Side-chain substitutions in a nanobody against Peptidase E

The surface we are looking at belongs to Peptidase E from Psychroflexus. It is built mostly from beta strands, with loops and helical stretches alongside, and it mixes hydrophobic side chains with acidic and basic ones. A nanobody of 121 residues is modelled over it, making contact through its three CDR loops and part of its framework.

Here is the target, which may be one domain of the protein: MNINLAFILSFLMSFSASKHEYYLSVTDVDYIEDQNSIQIISRVFVDDFENVLKKRYQKPFVLIEGNEIEETETYIERYINQKFSVEVDGKSTKLNYLGFKYKDDMVFLFIEINDIKPFSKITIKDEILIDLFKTQKNLIHFTAQNFRQSFILEKDLETKTLHLN

And here is the starting nanobody: QVQLQESGGGLVQAGGSLRLSCAASRSIDDRFLLNWYRQPPGMQRELVATIAYLDITRYADSVKGRFTISRDRARNTVYLQMNSLKPEDTGVYYCNALRLQPGTFGIGDYWGQGTQVTVSS

Predicted starting complex, target first:
Amino acid sequence: MNINLAFILSFLMSFSASKHEYYLSVTDVDYIEDQNSIQIISRVFVDDFENVLKKRYQKPFVLIEGNEIEETETYIERYINQKFSVEVDGKSTKLNYLGFKYKDDMVFLFIEINDIKPFSKITIKDEILIDLFKTQKNLIHFTAQNFRQSFILEKDLETKTLHLN
Amino acid sequence: QVQLQESGGGLVQAGGSLRLSCAASRSIDDRFLLNWYRQPPGMQRELVATIAYLDITRYADSVKGRFTISRDRARNTVYLQMNSLKPEDTGVYYCNALRLQPGTFGIGDYWGQGTQVTVSS
């Protein structure tokens, strides 16, 4: 009796595991000490990003070069400010959204944080696309001088603090 | 700066298998995003599969469950294992590597020359 139930559960778990899809973003966060800046480039897939903007803001976003609605830059900046943040030595920072670019099947988001002196602690929060996909993986590559670390931010683990010393 | 060379294409019957290889001219670090694209006859190039840090993968819906992207760090090589091939999988398959350059907002976007895959019915 219990063997048949265990077999059914094992089959369902195996089938469910084969259906699990990861959604991906990749974000480079680099401290450029001689410029006193943190430079951030985030890469998201065009179709995923278009879908989240449509769903979140209820507007007919089209992420095809030359066909964007007029408000596109404003809502991308708003989305970034709502879903991404950086604290340096426990203090919030201002994200300066510089724009976006299409390359292949991706949207590149360019962000800069100015007036950053050397620091010992950084906290990164990345919730981009987690509001659309439960299995979103936000891969972060961080570099500051000789320190480098890569990690994944995801649902229920959207924030990471790094200690440089 | 990175040169990519695909191999392993050819003619195969429907239901068959092929493994594509993409050799990189130098070490491919963890910051590279590695892709396979294909261009079917008379159509636009389309993304097939992606592999990133910690072997996180993403597939086009049309190839899920049939194709597997993987990498060999020691050989600086990316693979595409293609099983249960269909005539609609016919096309030129391209390897692509994408990496950002710190300090300049630069984008390194590297493409191979392509390898032909033909699936006969």

Residues are numbered sequentially along each chain, without an antibody numbering scheme. Every structure and every effect on binding comes from computation, and none from an experiment. Each candidate is made from the best design so far, which we call the parent sequence, and is compared with it.

We begin in CDR3 with L98G. The binder's leucine rests against target K103 and F108. With glycine in its place, predicted affinity is far lower, and the substitution is dropped. No reliable binding geometry emerges, so we can only infer that removing the side chain takes away useful hydrophobic packing and perhaps loosens the loop.

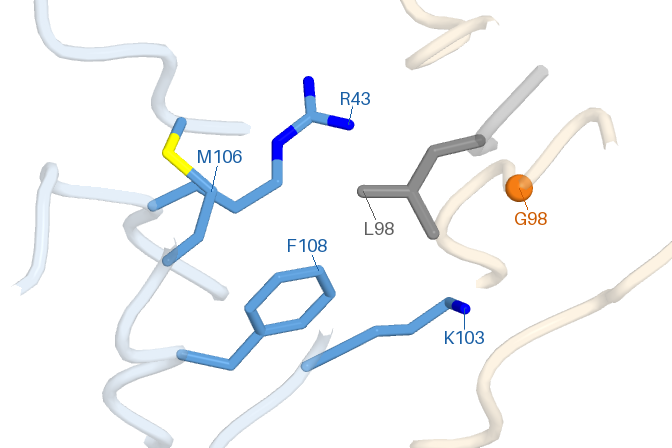
L98G beside target R43, K103, M106 and F108, with the old side chain in gray, the new residue in orange and the target's residues in blue. These views use one predicted model apiece and draw its polar contacts as dashes; the description keeps to bonds found in a majority of the models.

The next candidate pairs P102H with F105Y, both in CDR3. The proline lies against target D30, and the phenylalanine against target Q39, I41, L98 and F110. The pair underperforms badly in silico and cannot be placed on the target with confidence. Histidine may change the loop's shape, or the tyrosine hydroxyl may sit poorly in a largely hydrophobic patch, but we cannot separate the two.

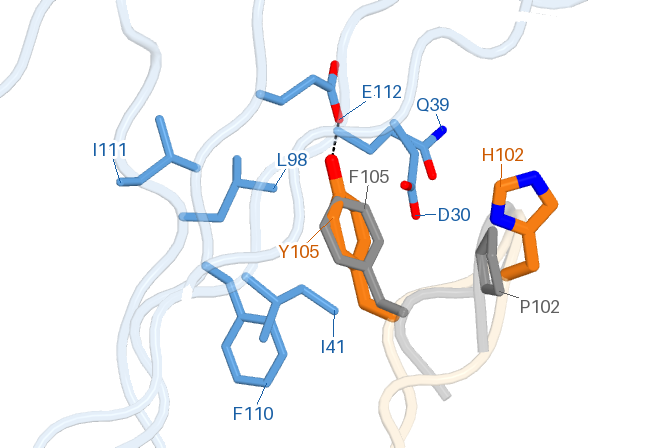
F105Y and P102H, with target residues including D30, Q39, I41, L98 and F110.

Now take R31L in CDR1 together with G103D in CDR3. The arginine forms salt bridges with target D28 and D30, leans on H141, and hydrogen-bonds to T143 and the H141 backbone. The glycine's backbone hydrogen-bonds to target Q39. This combination is expected to hurt greatly, and the modelled complex is uncertain. Leucine cannot replace the arginine's polar bonds, and aspartate adds negative charge near an acidic region, so either could be responsible.

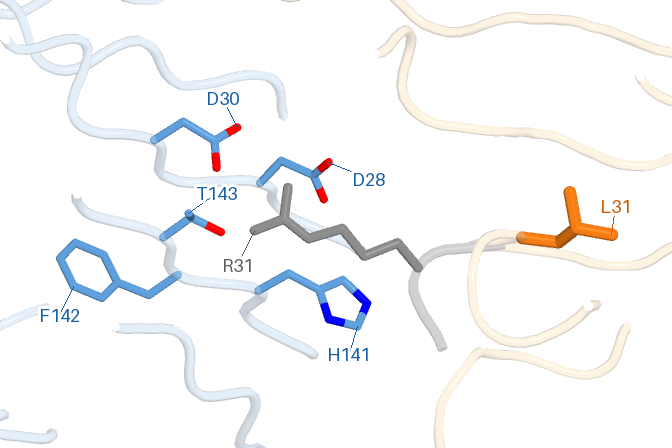
R31L laid onto the earlier design's pose, near target D28, D30, H141 and T143.

R99G removes a long, charged CDR3 side chain that only grazes target R43. Predicted affinity is far higher, and this becomes the parent sequence. The glycine itself hardly meets R43 either, but the surrounding contacts shift. The backbones of binder R31 and L98 now hydrogen-bond to target R43, and binder L33 reaches target V26. Meanwhile, binder P102 leaves target D30, and binder G103 loses its bond to target Q39. A plausible reading is that removing bulk and a like charge, or freeing the backbone, lets the loops settle around R43.

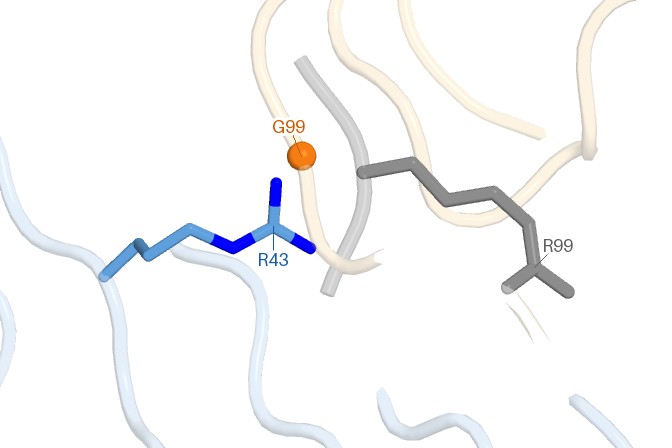
R99G next to target R43.

On that background come L54E in CDR2 and F105M in CDR3. The leucine contacts target I152, while the phenylalanine at this stage contacts target Q39 and I41. The candidate outperforms the parent sequence in silico, and both substitutions are carried forward. The glutamate only brushes I152, while the methionine keeps Q39 and I41 and adds target D30. Nearby, binder Y53 gains packing on target I152 and a hydrogen bond to the backbone of target S150. Flexible methionine may fit the strands better, or the departing leucine may make room for Y53, but neither substitution can take the credit alone.

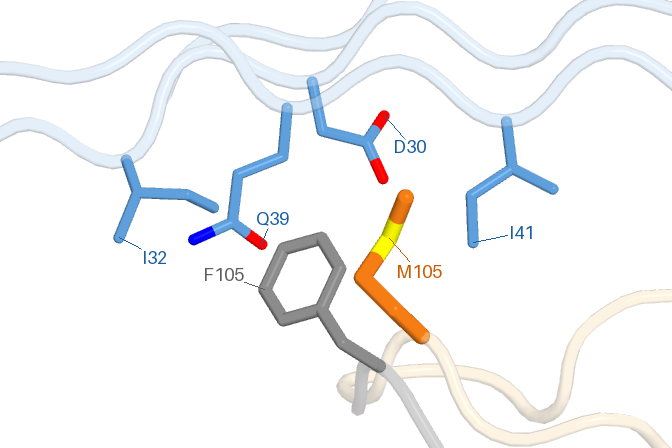
F105M among target D30, I32, Q39 and I41.

A52L enlarges a CDR2 alanine that makes only marginal contact with target L24 and L139. It is expected to hurt severely, and there is no dependable model of the complex. Although those neighbours are hydrophobic, there may simply be no room for leucine without displacing the loop.

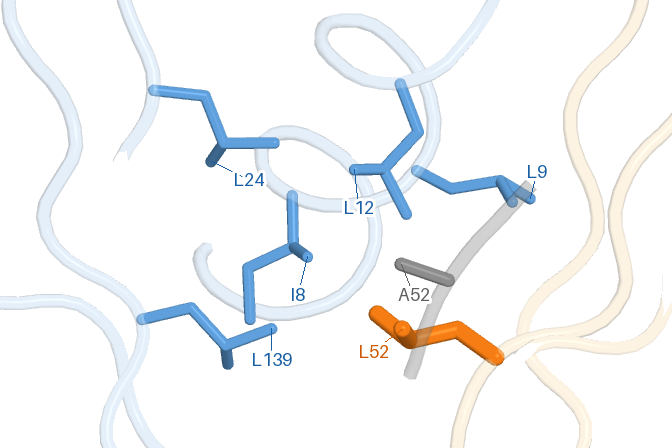
A52L with target I8, L9, L12, L24 and L139.

With L98V, we change a binder leucine that now lies against target M106 and F108 and bonds to target R43 through its backbone. Predicted affinity falls sharply. Valine keeps the backbone bond but loses the side-chain packing. Elsewhere, binder Y37 and I107 lose their packing on target D105 and K103 respectively, although binder Y53 gains target F151. Together with the glycine result, this suggests that leucine's reach matters here.

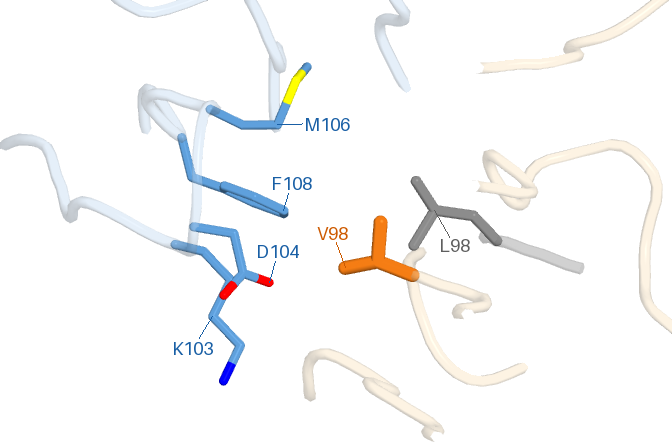
L98V facing target K103, D104, M106 and F108.

Back in CDR2, I56M replaces an isoleucine that sits against target K137 and I152. The candidate underperforms in silico by a wide margin. Yet methionine keeps those partners and adds target Y22 and L139, and binder Y53 also picks up L139. The contacts do not explain this result.

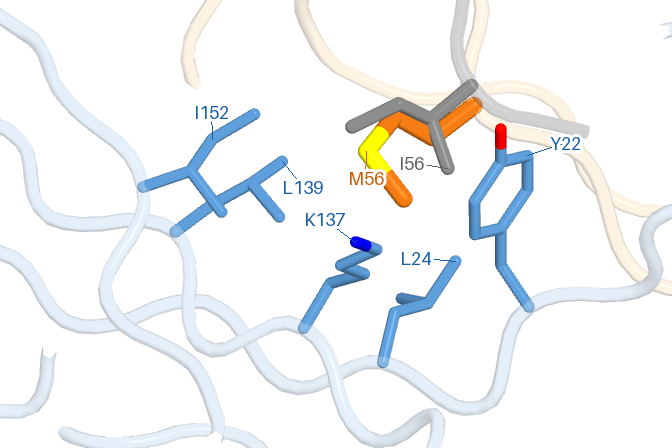
I56M surrounded by target Y22, L24, K137, L139 and I152.

I107N puts a polar amide in place of a CDR3 isoleucine that touches target K101, K103 and F108. Predicted affinity is much lower. The asparagine finds no consistent partner, although binder L98 gains contact with target K103. The likely lesson is that lysines have long hydrocarbon stems, and beside a phenylalanine these offer a surface that suits a nonpolar side chain.

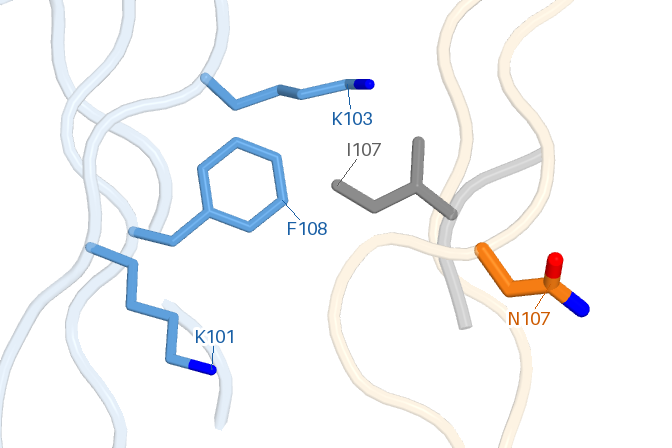
I107N alongside target K101, K103 and F108.

Consider R31Y. In the parent sequence, this CDR1 arginine forms a salt bridge with target D28, rests on H141 and bonds through its backbone to R43, though it also lies close to the positive charge of target R148. Tyrosine is expected to hurt a great deal, and the binding geometry becomes doubtful. As the earlier candidate containing leucine also suggested, pairing with the target's acidic patch seems worth more than relief from the nearby like charge.

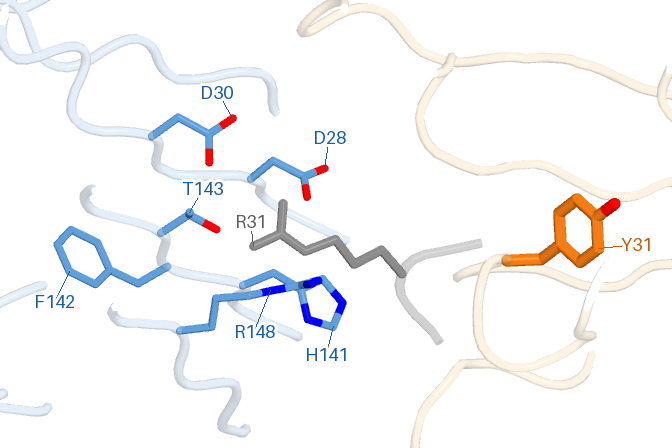
R31Y superimposed on the earlier design's pose, with target residues including D28, D30, H141 and R148.

L98P returns us to the binder leucine that covers target M106 and F108 and makes a backbone bond to R43. In silico, it underperforms heavily, with no trustworthy placement on the target. Proline lacks leucine's reach, has no backbone amide hydrogen and restricts the chain, so it could disturb both the packing and the start of CDR3.

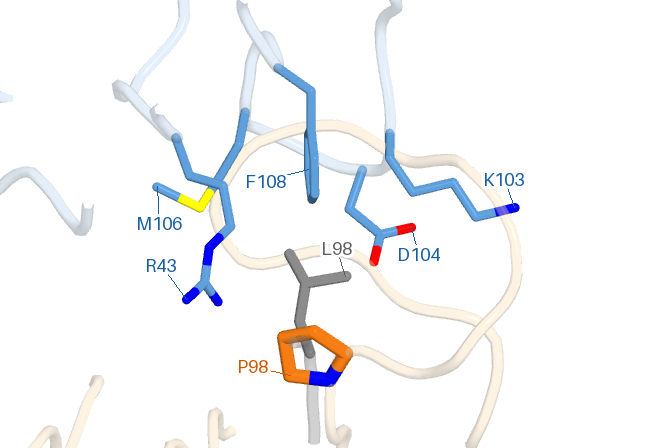
L98P laid onto the earlier design's pose, beside target R43, K103, D104, M106 and F108.

One position along, G99L adds a hydrophobic side chain where the binder's glycine just skims target R43. Predicted affinity is far lower, and the model is too uncertain to read contacts from. Since leucine is uncharged, glycine's advantage over the original arginine probably involves size or backbone freedom, beyond any effect of charge.

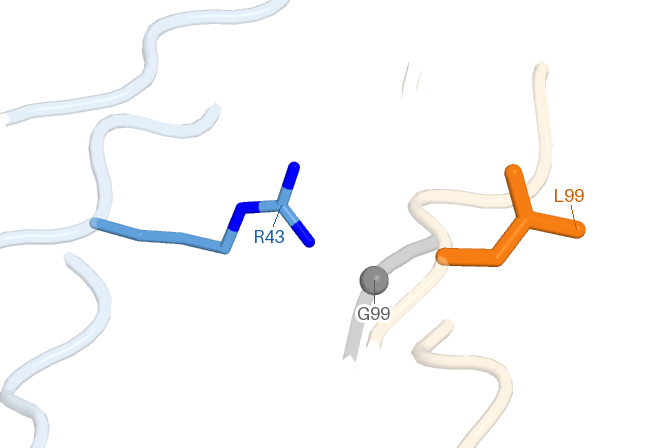
L99 of the G99L candidate near target R43.

G99E offers a negative charge at the same glycine, on the fringe of target R43. The candidate strongly underperforms in silico and yields no convincing complex. We might imagine a salt bridge to the arginine, but any such attraction appears too small to pay for fitting a side chain here.

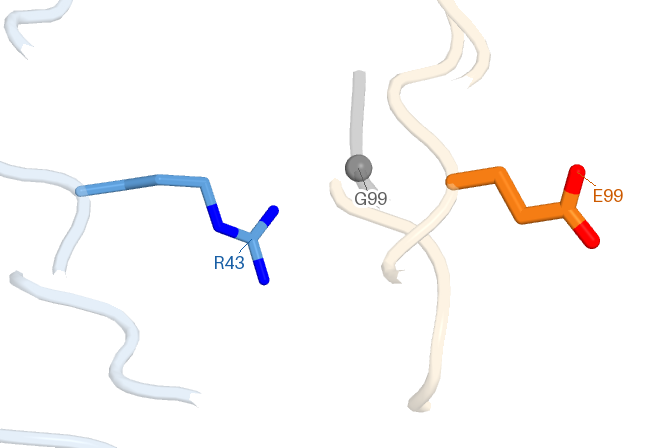
G99E placed on the earlier design's pose, with target R43.

Next is L100T, at a CDR3 leucine that lies against target D28 and I41. It is expected to help, and it joins the parent sequence. Threonine keeps those contacts, hydrogen-bonds to D28, and also packs against target R43 and F108. Around it, binder R31 gains packing on target D28, binder Y53 on target F151, and binder P102 on target D30. Threonine plausibly suits this mixed spot because it has a hydroxyl for the aspartate and a methyl group for the nonpolar neighbours.

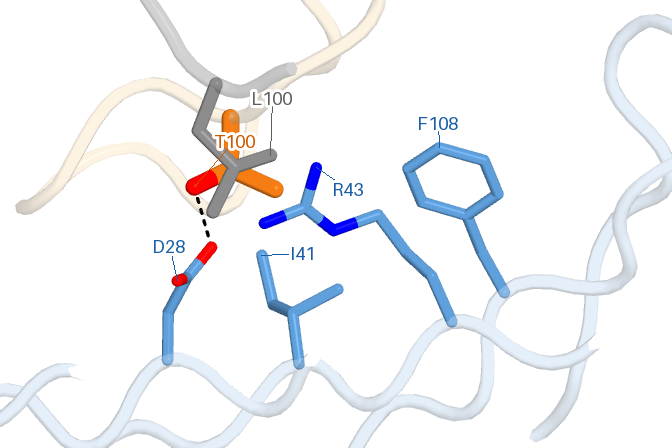
L100T among target D28, I41, R43 and F108.

P102I replaces the CDR3 proline that once again rests on target D30. Predicted affinity is about the same, so the parent sequence stays. Isoleucine makes only glancing contact with target D30, T143 and R148. Apparently the loop does not depend on proline's rigidity, and a larger hydrophobic group finds little to gain.

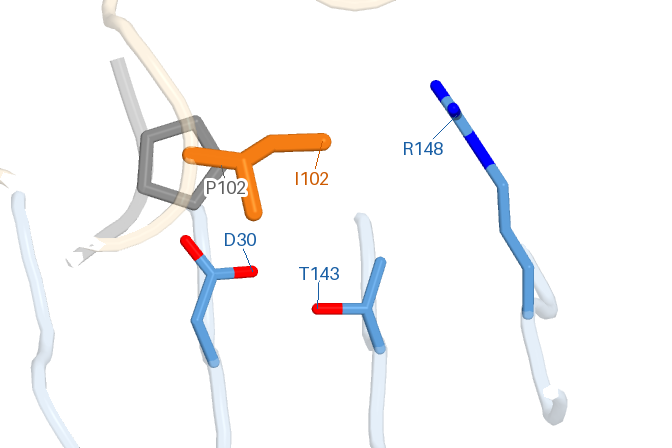
P102I with target D30, T143 and R148.

G99D tries a shorter acid at the binder glycine, which now lightly touches target R43 and F108. Predicted affinity drops steeply, and the nanobody's position on the target is unresolved. Arginine, leucine, glutamate and aspartate all fare much worse than glycine, which points to a tight space or a backbone shape that glycine adopts most easily.

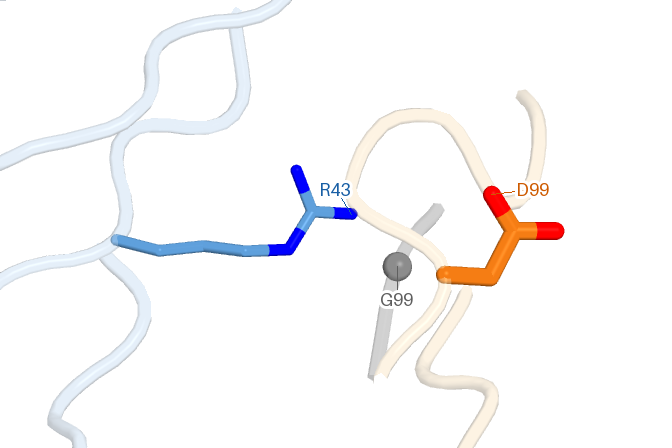
G99D beside target R43.

Now Q101V is combined with P102I in CDR3. The glutamine has no stable partner on the target, and the proline contacts target D30. The candidate performs about level with the parent sequence in silico and is not adopted. Valine likewise finds no partner, isoleucine lies against D30, and binder M105 loses contact with target L98. Since P102I alone is also neutral, both positions seem tolerant of these replacements.

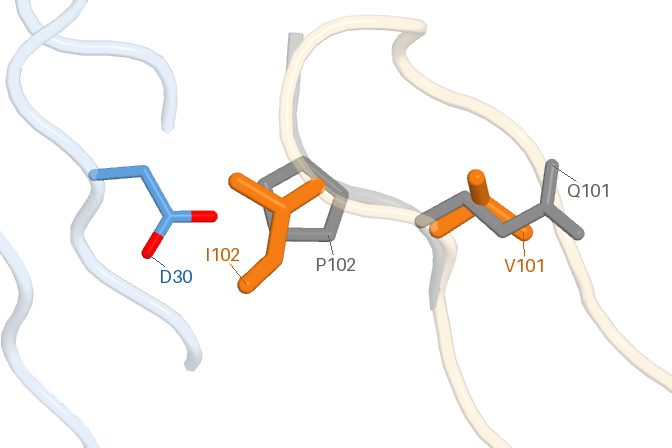
P102I and Q101V, shown with target D30.

The best design overall therefore carries L54E, R99G, L100T and F105M. Its predicted affinity is far higher than that of the starting nanobody, and its interface is modelled with confidence.

Here is its sequence: QVQLQESGGGLVQAGGSLRLSCAASRSIDDRFLLNWYRQPPGMQRELVATIAYEDITRYADSVKGRFTISRDRARNTVYLQMNSLKPEDTGVYYCNALGTQPGTMGIGDYWGQGTQVTVSS

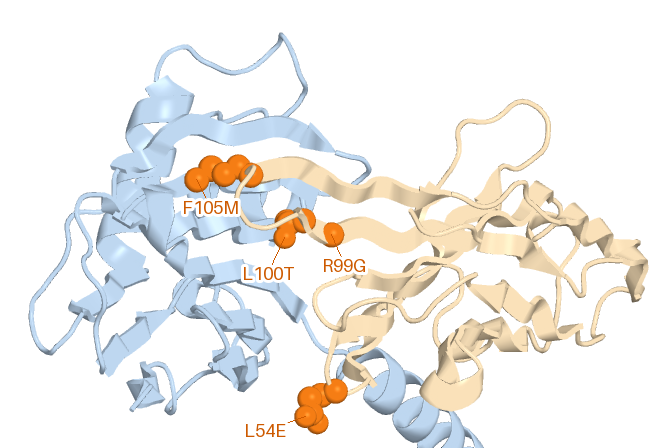
The whole final complex, with the target in pale blue, the binder in pale orange and the side chains that differ from the start as orange spheres.

So what does this target want from a binder? In CDR3, the predictions favor leucine at 98 to reach target M106 and F108, glycine at 99 beside target R43, threonine at 100 to bond with target D28, and a hydrophobic side chain such as isoleucine at 107 against target K103 and F108. In CDR1, they favor arginine at 31, facing target D28 and D30. In CDR2, they favor a small residue at 52 and isoleucine at 56, with binder Y53 spread over target L139, H141 and S150 to I152. Glutamate at 54 and methionine at 105 are supported only as a pair.

The framework supplies further modelled contacts that no candidate tests, including binder L47 on target F45, binder R58 with target D47 and D48, and binder K64 with target E21. Binder positions 101 and 102 appear to leave some freedom. The predictions argue against adding bulk at 52 or 99, shortening the leucine at 98, giving up the arginine at 31, making 107 polar, or putting methionine at 56, even though it touches more of the target.